# Side-chain replacements in a minibinder against MraZ

The target is the transcriptional regulator MraZ from Actinomycetes: MFVGTHTPRLDEKGRLLVPSRYREALAGGFYLTRGQGPCLHVYPRADFERRYEELRAATATNPSVRDYLRVMLAGASEEELDKQGRFTLPPTLRSFAGLDREVAVVGAGERLEVWDLAAWDERFAQAEASYDGVQLDDLPGFL

The starting design is a 65-residue minibinder: SREERRERMARMMAFLIQLIQDLRAGLRLGAQGKATPAQVQFNREMLEAATNFFEAVRQEYEASS

Predicted complex (target, then binder):
């Protein structure tokens, strides 16, 4: 379970040093995908493959599952950490997420998210404003 | 089992609802000129696929009750 927020800087070669607490989970490889933030999602290989199978199992022969999976996978990149715990952000994905030198690496439960730092700060301010206007009775029973 | 399949479908519907809401918010930003063409295209494609997927899961879930 990924938790916490870290704000590293990309190096001059566009490499991201993954916070040390997350490296064991990513040591077997991981998938980097587009997120709707916009941001990037990071899934450990095994967790991504499990999610893929769960999606297929829900409606295995449905064309809508295939179409959804196609969009999800179309920009995906399979990555591995180097010995120092870094990986190079693929330029197309870095551009998609608007990543400059400063990024936020955010634990989001089953995945990490990589955001441009300024965009993350703005998104967090919006979430704070929405939370202040929401009473606990209005939240789904999942809490 | 049937119960496990229904539980997976319910979790998937909840996930898809939240995803659809987020994609719609992203498209509203695009309409305000606050998104790149690549981001707008991703939001459109994913929204269409996620909406169709949600409807398919919903129909299967209701049929399995």
């Amino acid at each position: 379970m990924f938790v916490g927020t870290h704000t590293p800087r990309l190096d001059e070669k566009g490499r991201l040093l993954v916070p040390s607490r997350y490296r064991e989970a990513l040591a077997g490889g991981f998938y980097l995908t587009r997120g709707q933030g916009p941001c990037l999602h990071v899934y450990p290989r095994a967790d991504f493959e499990r999610r893929y199978e769960e999606l297929r199992a829900a409606t295995a022969t449905n064309p809508s599952v295939r179409d959804y999976l196609r969009v999800m996978l179309a920009g995906a990149s399979e990555e591995e950490l180097d010995k120092q715990g870094r990986f190079t952000l693929p330029p197309t994905l870095r551009s998609f997420a608007g990543l400059d030198r400063e990024v936020a690496v955010v634990g989001a439960g089953e995945r990490l998210e990589v955001w441009d730092l300024a965009a993350w700060d703005e998104r967090f301010a919006q979430a704070e404003a929405s939370y202040d206007g929401v009473q606990l009775d209005d939240l789904p029973g999942f809490l | 089992s049937r119960e496990e399949r229904r539980e997976r479908m319910a979790r998937m519907m909840a996930f898809l609802i939240q995803l659809i809401q987020d994609l719609r918010a992203g498209l509203r930003l695009g309409a305000q000129g606050k998104a790149t063409p690549a981001q707008v295209q991703f939001n459109r494609e994913m929204l269409e696929a996620a909406t169709n997927f949600f409807e398919a899961v919903r129909q299967e879930y209701e049929a399995s009750s």

The site combines a helical surface of the target, including Leu55, Val65, Tyr68 and Val71, with the loop from Gly35 to Pro38 and nearby Phe96. The binder meets it with two helices joined by a short loop.

All structures and binding changes here are computed, not measured in the laboratory. Each candidate makes one replacement in the reference, the best design up to that point, and a replacement is carried forward only where stated.

## The edge of the target loop and the adjoining helix

L23S shortens a leucine on binder helix 1 that rests against target Gln36. Should the binder carry L23S, its predicted affinity rises sharply, and this candidate becomes the reference. Ser23 only grazes Gln36. Binder Phe15 gains contact with target Tyr68, while binder Leu19 and Met46 lose target Gln36 and Met72, respectively. A small polar residue may let the helices settle better beside the loop, though the contacts alone do not explain so large a gain.

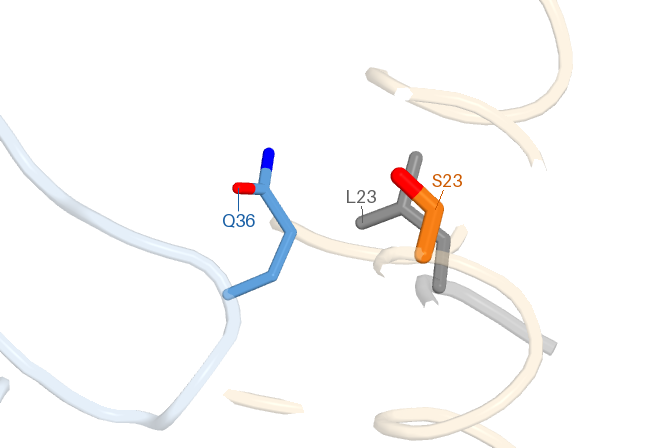
L23S beside target Gln36, with the old side chain in gray, the new one in orange and the target in blue. Each close-up shows one of several predicted models, with close polar atoms joined by dashes; the discussion ignores those that don't recur across predictions.

A49Y puts an aromatic ring on binder helix 2, where alanine lies against target Asp67 and Tyr68. Judged against the reference, it confers weaker predicted binding. Tyr49 keeps both neighbours and also reaches target Val71, but its bulk probably hinders the close approach of the helices.

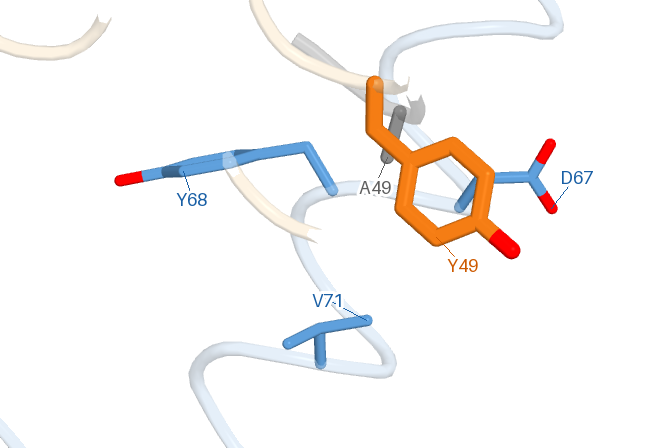
A49Y with target Asp67, Tyr68 and Val71.

L29D introduces a negative charge on binder helix 1, where leucine brushes target Gly37 and Arg123. The predicted affinity is essentially flat. Asp29 has no consistent partner, and a backbone hydrogen bond appears between binder Asn52 and target Ser64. The leucine's light contacts seem to contribute little.

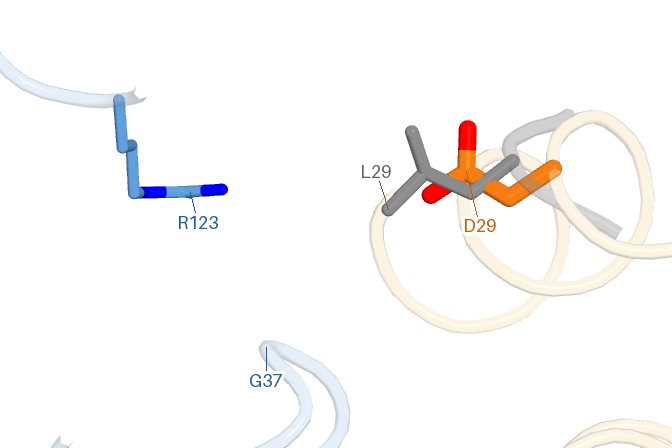
L29D with target Gly37 and Arg123.

A31E replaces an alanine on binder helix 1 that has no lasting contact with the target. With this replacement, affinity is expected to hold steady. Glu31 also stays clear of the target, which probably explains why its length and charge are tolerated.

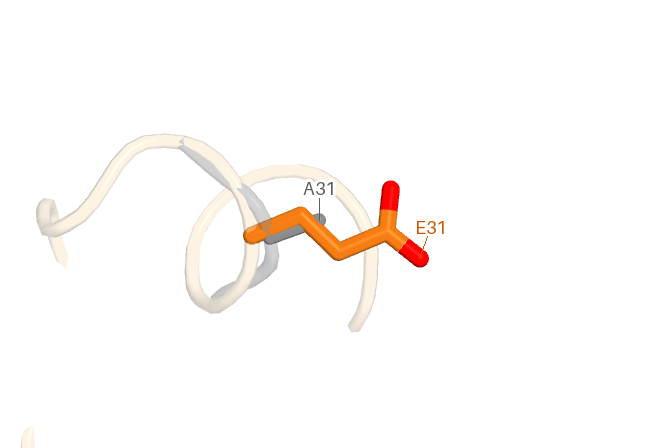
A31E on the binder, with no target residue close enough to be drawn.

## The face of binder helix 2

Q39I exchanges an amide for a branched hydrocarbon. Binder Gln39 sits against target Pro38 and Phe96 and hydrogen-bonds to the Phe96 backbone. Relative to the reference, modelled binding is diminished. Ile39 still touches both residues but cannot form the hydrogen bond, suggesting that this exposed target backbone needs a polar partner.

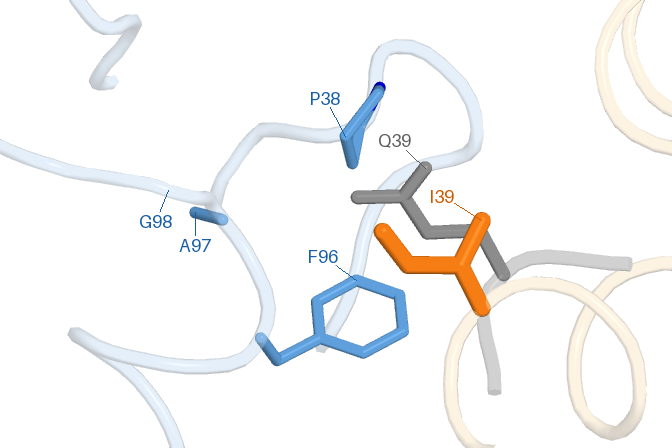
Q39I with target Pro38, Phe96, Ala97 and Gly98.

A49R places a long, positively charged side chain where binder Ala49 meets target Asp67 and Tyr68. The computed affinity is far lower. Arg49 adds contact with target Val71 but forms no salt bridge with Asp67. Binder Asn43 now touches target Gln36, and binder Phe15 loses Tyr68. Together with the tyrosine result, this points to a shortage of room at position 49.

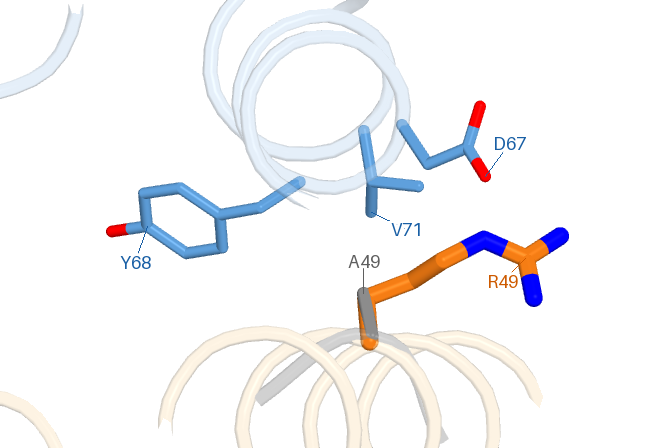
A49R with target Asp67, Tyr68 and Val71.

F42L removes a binder ring that spans target Arg34, Gly35, Gln36, Val71 and Phe96. If the binder carries F42L, its predicted affinity falls. Leu42 retains only Arg34 and Phe96. Although hydrophobic, leucine apparently lacks the broad, flat surface needed to bridge the target's loop and helix.

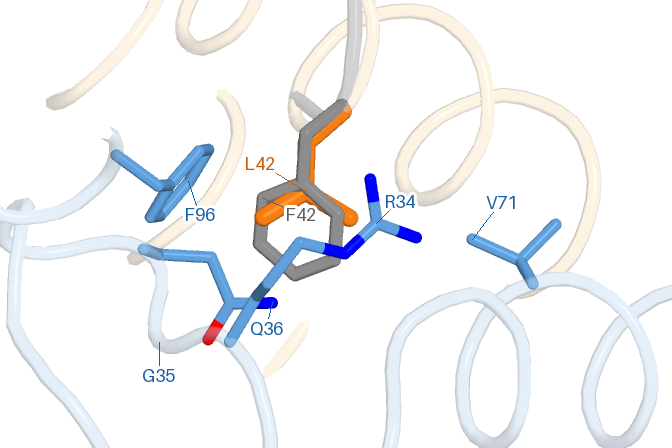
F42L with target Arg34, Gly35, Gln36, Val71 and Phe96.

## The surface around target Leu55 and Asn62

M12Q substitutes a polar side chain of similar length for the methionine on binder helix 1 that contacts target Leu55. Judged against the reference, it leaves predicted binding about the same. Gln12 makes no persistent contact, so the methionine's hold on Leu55 appears to be worth little.

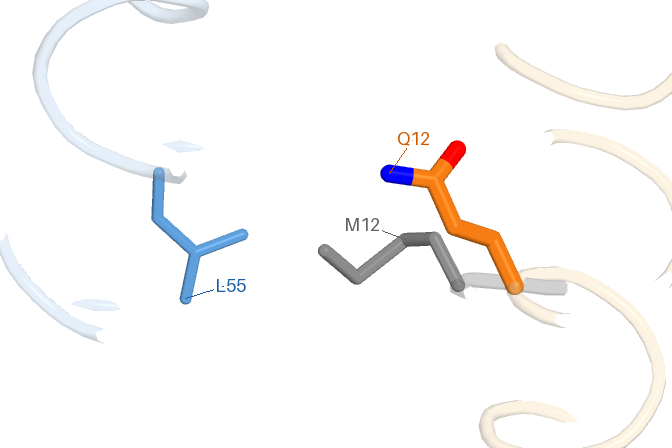
M12Q beside target Leu55.

A56H enlarges an alanine on binder helix 2 that lies just within reach of target Asn62. The modelled affinity stays level. His56 lies against Asn62 and hydrogen-bonds to it. At the rim of an interface, such a bond may do little more than replace one made with water.

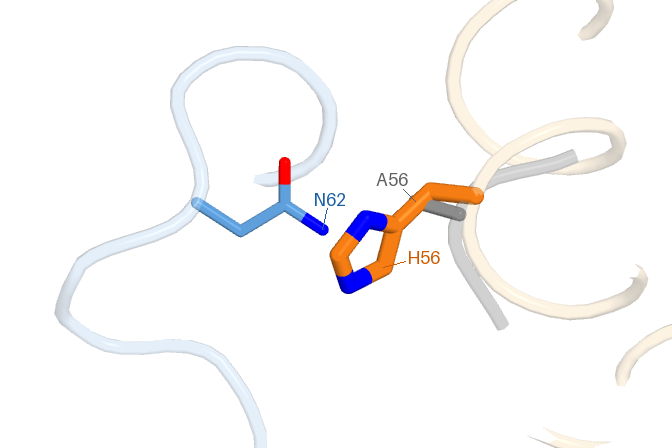
A56H beside target Asn62.

## The target loop, Phe96 and Tyr68

Q39N shortens by one carbon the binder glutamine that touches target Pro38 and Phe96 and bonds to the Phe96 backbone. Should the binder carry Q39N, its predicted affinity rises, and the reference becomes L23S+Q39N. Asn39 stays against Pro38 and Phe96 but hydrogen-bonds to the backbone of target Gly35 and Gln36. Binder Thr36 takes over the bond to Phe96, binder Ala38 meets that residue too, and binder Asn43 bonds to the Gln36 backbone. The shorter amide seems to support a wider polar network, which isoleucine could not supply.

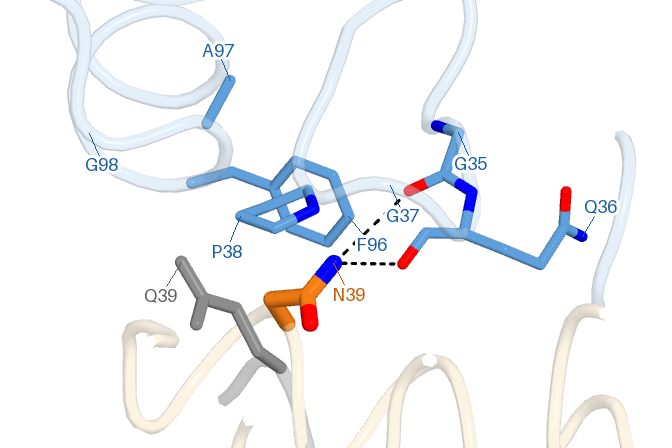
Q39N with target Gly35 to Pro38 and Phe96 to Gly98.

F42I puts a β-branched side chain in place of the binder ring that contacts target Arg34, Gly35, Gln36, Val71 and Phe96. Compared with the reference, predicted binding is greatly diminished. The binder cannot be placed reliably on the target, so no new contacts can be described. As with leucine, loss of the ring is the likely cause, perhaps compounded by branching close to the helix backbone.

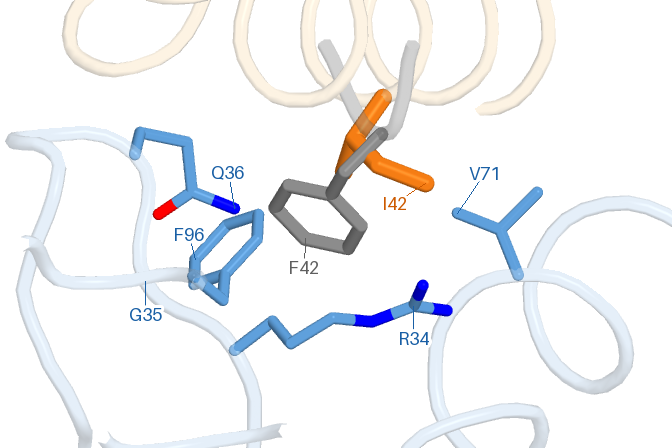
F42I with target Arg34, Gly35, Gln36, Val71 and Phe96.

F15Y adds a hydroxyl to the ring on binder helix 1 that leans on target Tyr68. The computed affinity is about unchanged. Tyr15 hydrogen-bonds to target Arg51 and Tyr68 and lies along Arg51, while binder Ala35 reaches target Pro38. The new bonds may only offset the lost ring contact and the cost of shedding water.

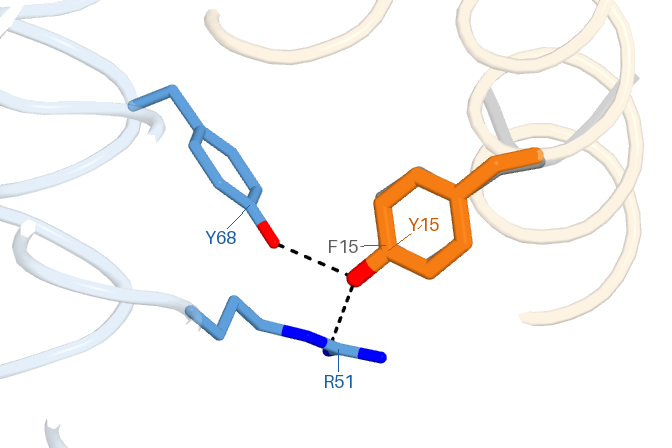
F15Y with target Arg51 and Tyr68.

N43S shortens the asparagine on binder helix 2 that touches target Gln36 and bonds to its backbone. With serine here, affinity is predicted to fall. Ser43 scarcely reaches Gln36, and binder Asn39 also loses its bond to that residue's backbone. The two asparagines therefore appear to hold the loop cooperatively.

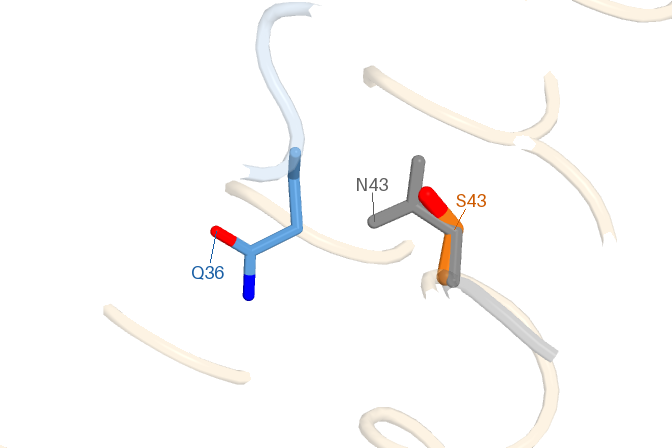
N43S beside target Gln36.

F53Y adds a hydroxyl to the ring on binder helix 2 that sits among target Leu55, Val65 and Tyr68. Against the reference, it confers no clear change in modelled binding. Tyr53 keeps the same partners, and binder Ala35 gains contact with target Pro38. The ring common to both residues probably does the work.

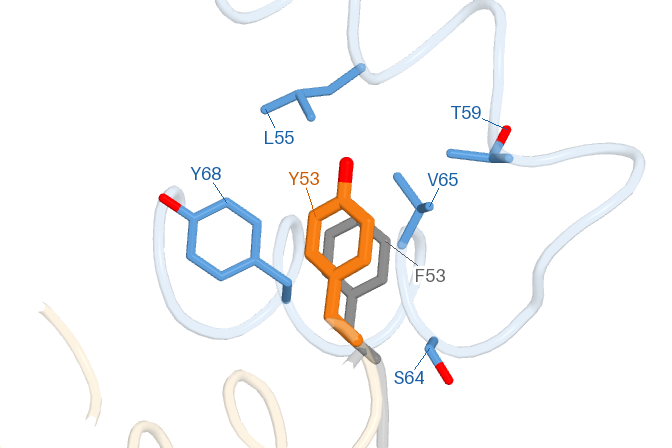
F53Y with target Leu55, Thr59, Ser64, Val65 and Tyr68.

## Binder helix 1, the connecting loop and the middle of helix 2

D22A removes a carboxylate from binder helix 1, where aspartate lies against target Gln36. The predicted affinity is flat. Ala22 still touches Gln36, and binder Phe53 gains contact with target Ser64. The contact at position 22 does not seem to depend on charge.

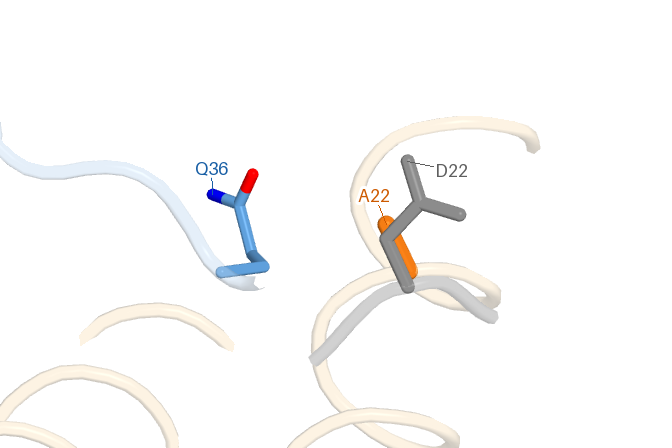
D22A beside target Gln36.

K34R changes the binder loop lysine that rests against target Glu122 and forms a salt bridge with it. Should the binder carry K34R, its affinity is expected to hold steady. Arg34 keeps the salt bridge without the close packing, suggesting that either positive group serves.

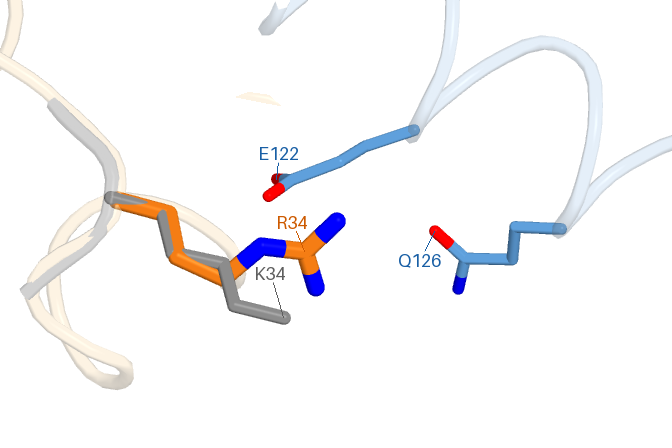
K34R with target Glu122 and Gln126.

M12V puts a compact, branched side chain in place of the binder methionine that touches target Leu55. Judged against the reference, it confers improved predicted binding and is carried forward. Val12 contacts target Glu54, Leu55 and Ala58. Binder Arg8 now meets target Glu54 and Ala57, and binder Arg11 forms a salt bridge with Glu54. A short hydrophobic residue probably lets helix 1 approach more closely than either methionine or glutamine allows.

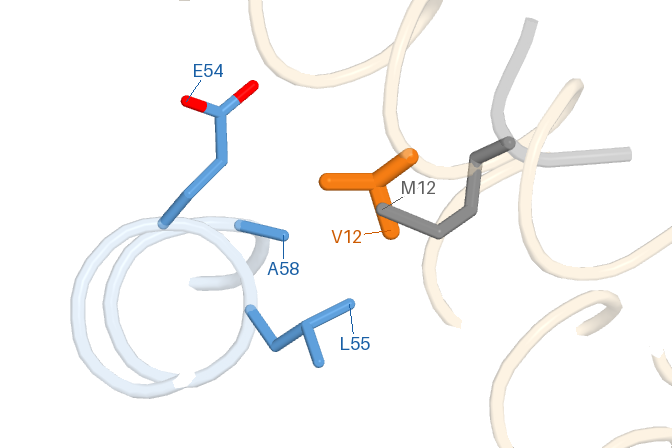
M12V with target Glu54, Leu55 and Ala58.

A25S adds a hydroxyl to the alanine on binder helix 1 that contacts target Pro140. The computed affinity stays about level. Ser25 has no stable contact with the target, so this small nonpolar patch appears dispensable.

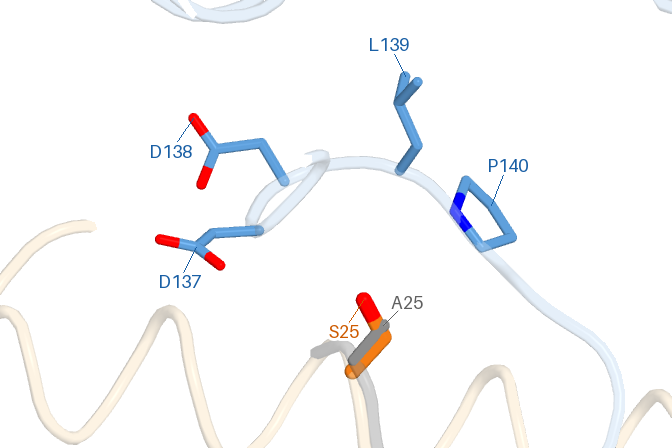
A25S with target Asp137, Asp138, Leu139 and Pro140.

M46V shortens the methionine on binder helix 2 that lies across target Tyr68 and Val71. With valine here, predicted affinity remains much the same. Val46 makes only glancing contact with target Gln36 and Val71. The contacts do not explain why the lost packing costs so little.

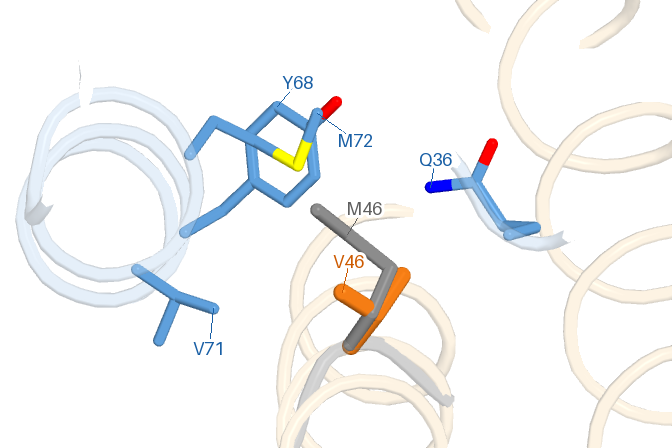
M46V with target Gln36, Tyr68, Val71 and Met72.

## The whole interface

The best design carries M12V+L23S+Q39N and is predicted to bind far better than the start, with a confidently modelled interface: SREERRERMARVMAFLIQLIQDSRAGLRLGAQGKATPANVQFNREMLEAATNFFEAVRQEYEASS

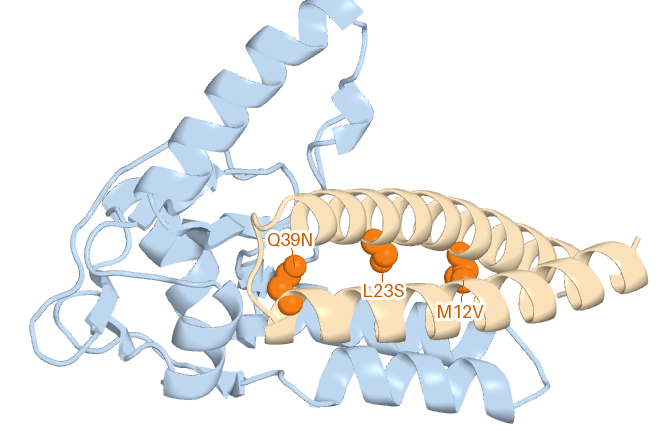
The final complex, with the target in pale blue, the binder in pale orange and the side chains that differ from the start as orange spheres.

The predictions favor a binder that holds the target's Gly35 to Pro38 loop with short amides and an aromatic ring. Binder Asn39 and Asn43 hydrogen-bond to the loop backbone, while binder Phe42 links that loop to target Val71 and Phe96. Isoleucine at binder position 39, serine at 43, and leucine or isoleucine at 42 all weaken predicted binding.

Around this core, the predictions favor small binder side chains: serine at 23 beside target Gln36, valine at 12 against target Glu54, Leu55 and Ala58, and alanine at 49 against target Tyr68. Bulky residues at 49 are best avoided, even though they touch more of the target. Binder position 53 covers target Leu55, Val65 and Tyr68 about equally well with phenylalanine or tyrosine.

Binder positions 15, 22, 25, 29, 31, 34, 46 and 56 each tolerate the one replacement tried, and added hydrogen bonds to target side chains from 15 or 56 bring no predicted gain. Overall, the predictions favor a close fit between helices and well-placed bonds to the target's loop backbone over simply adding contacts.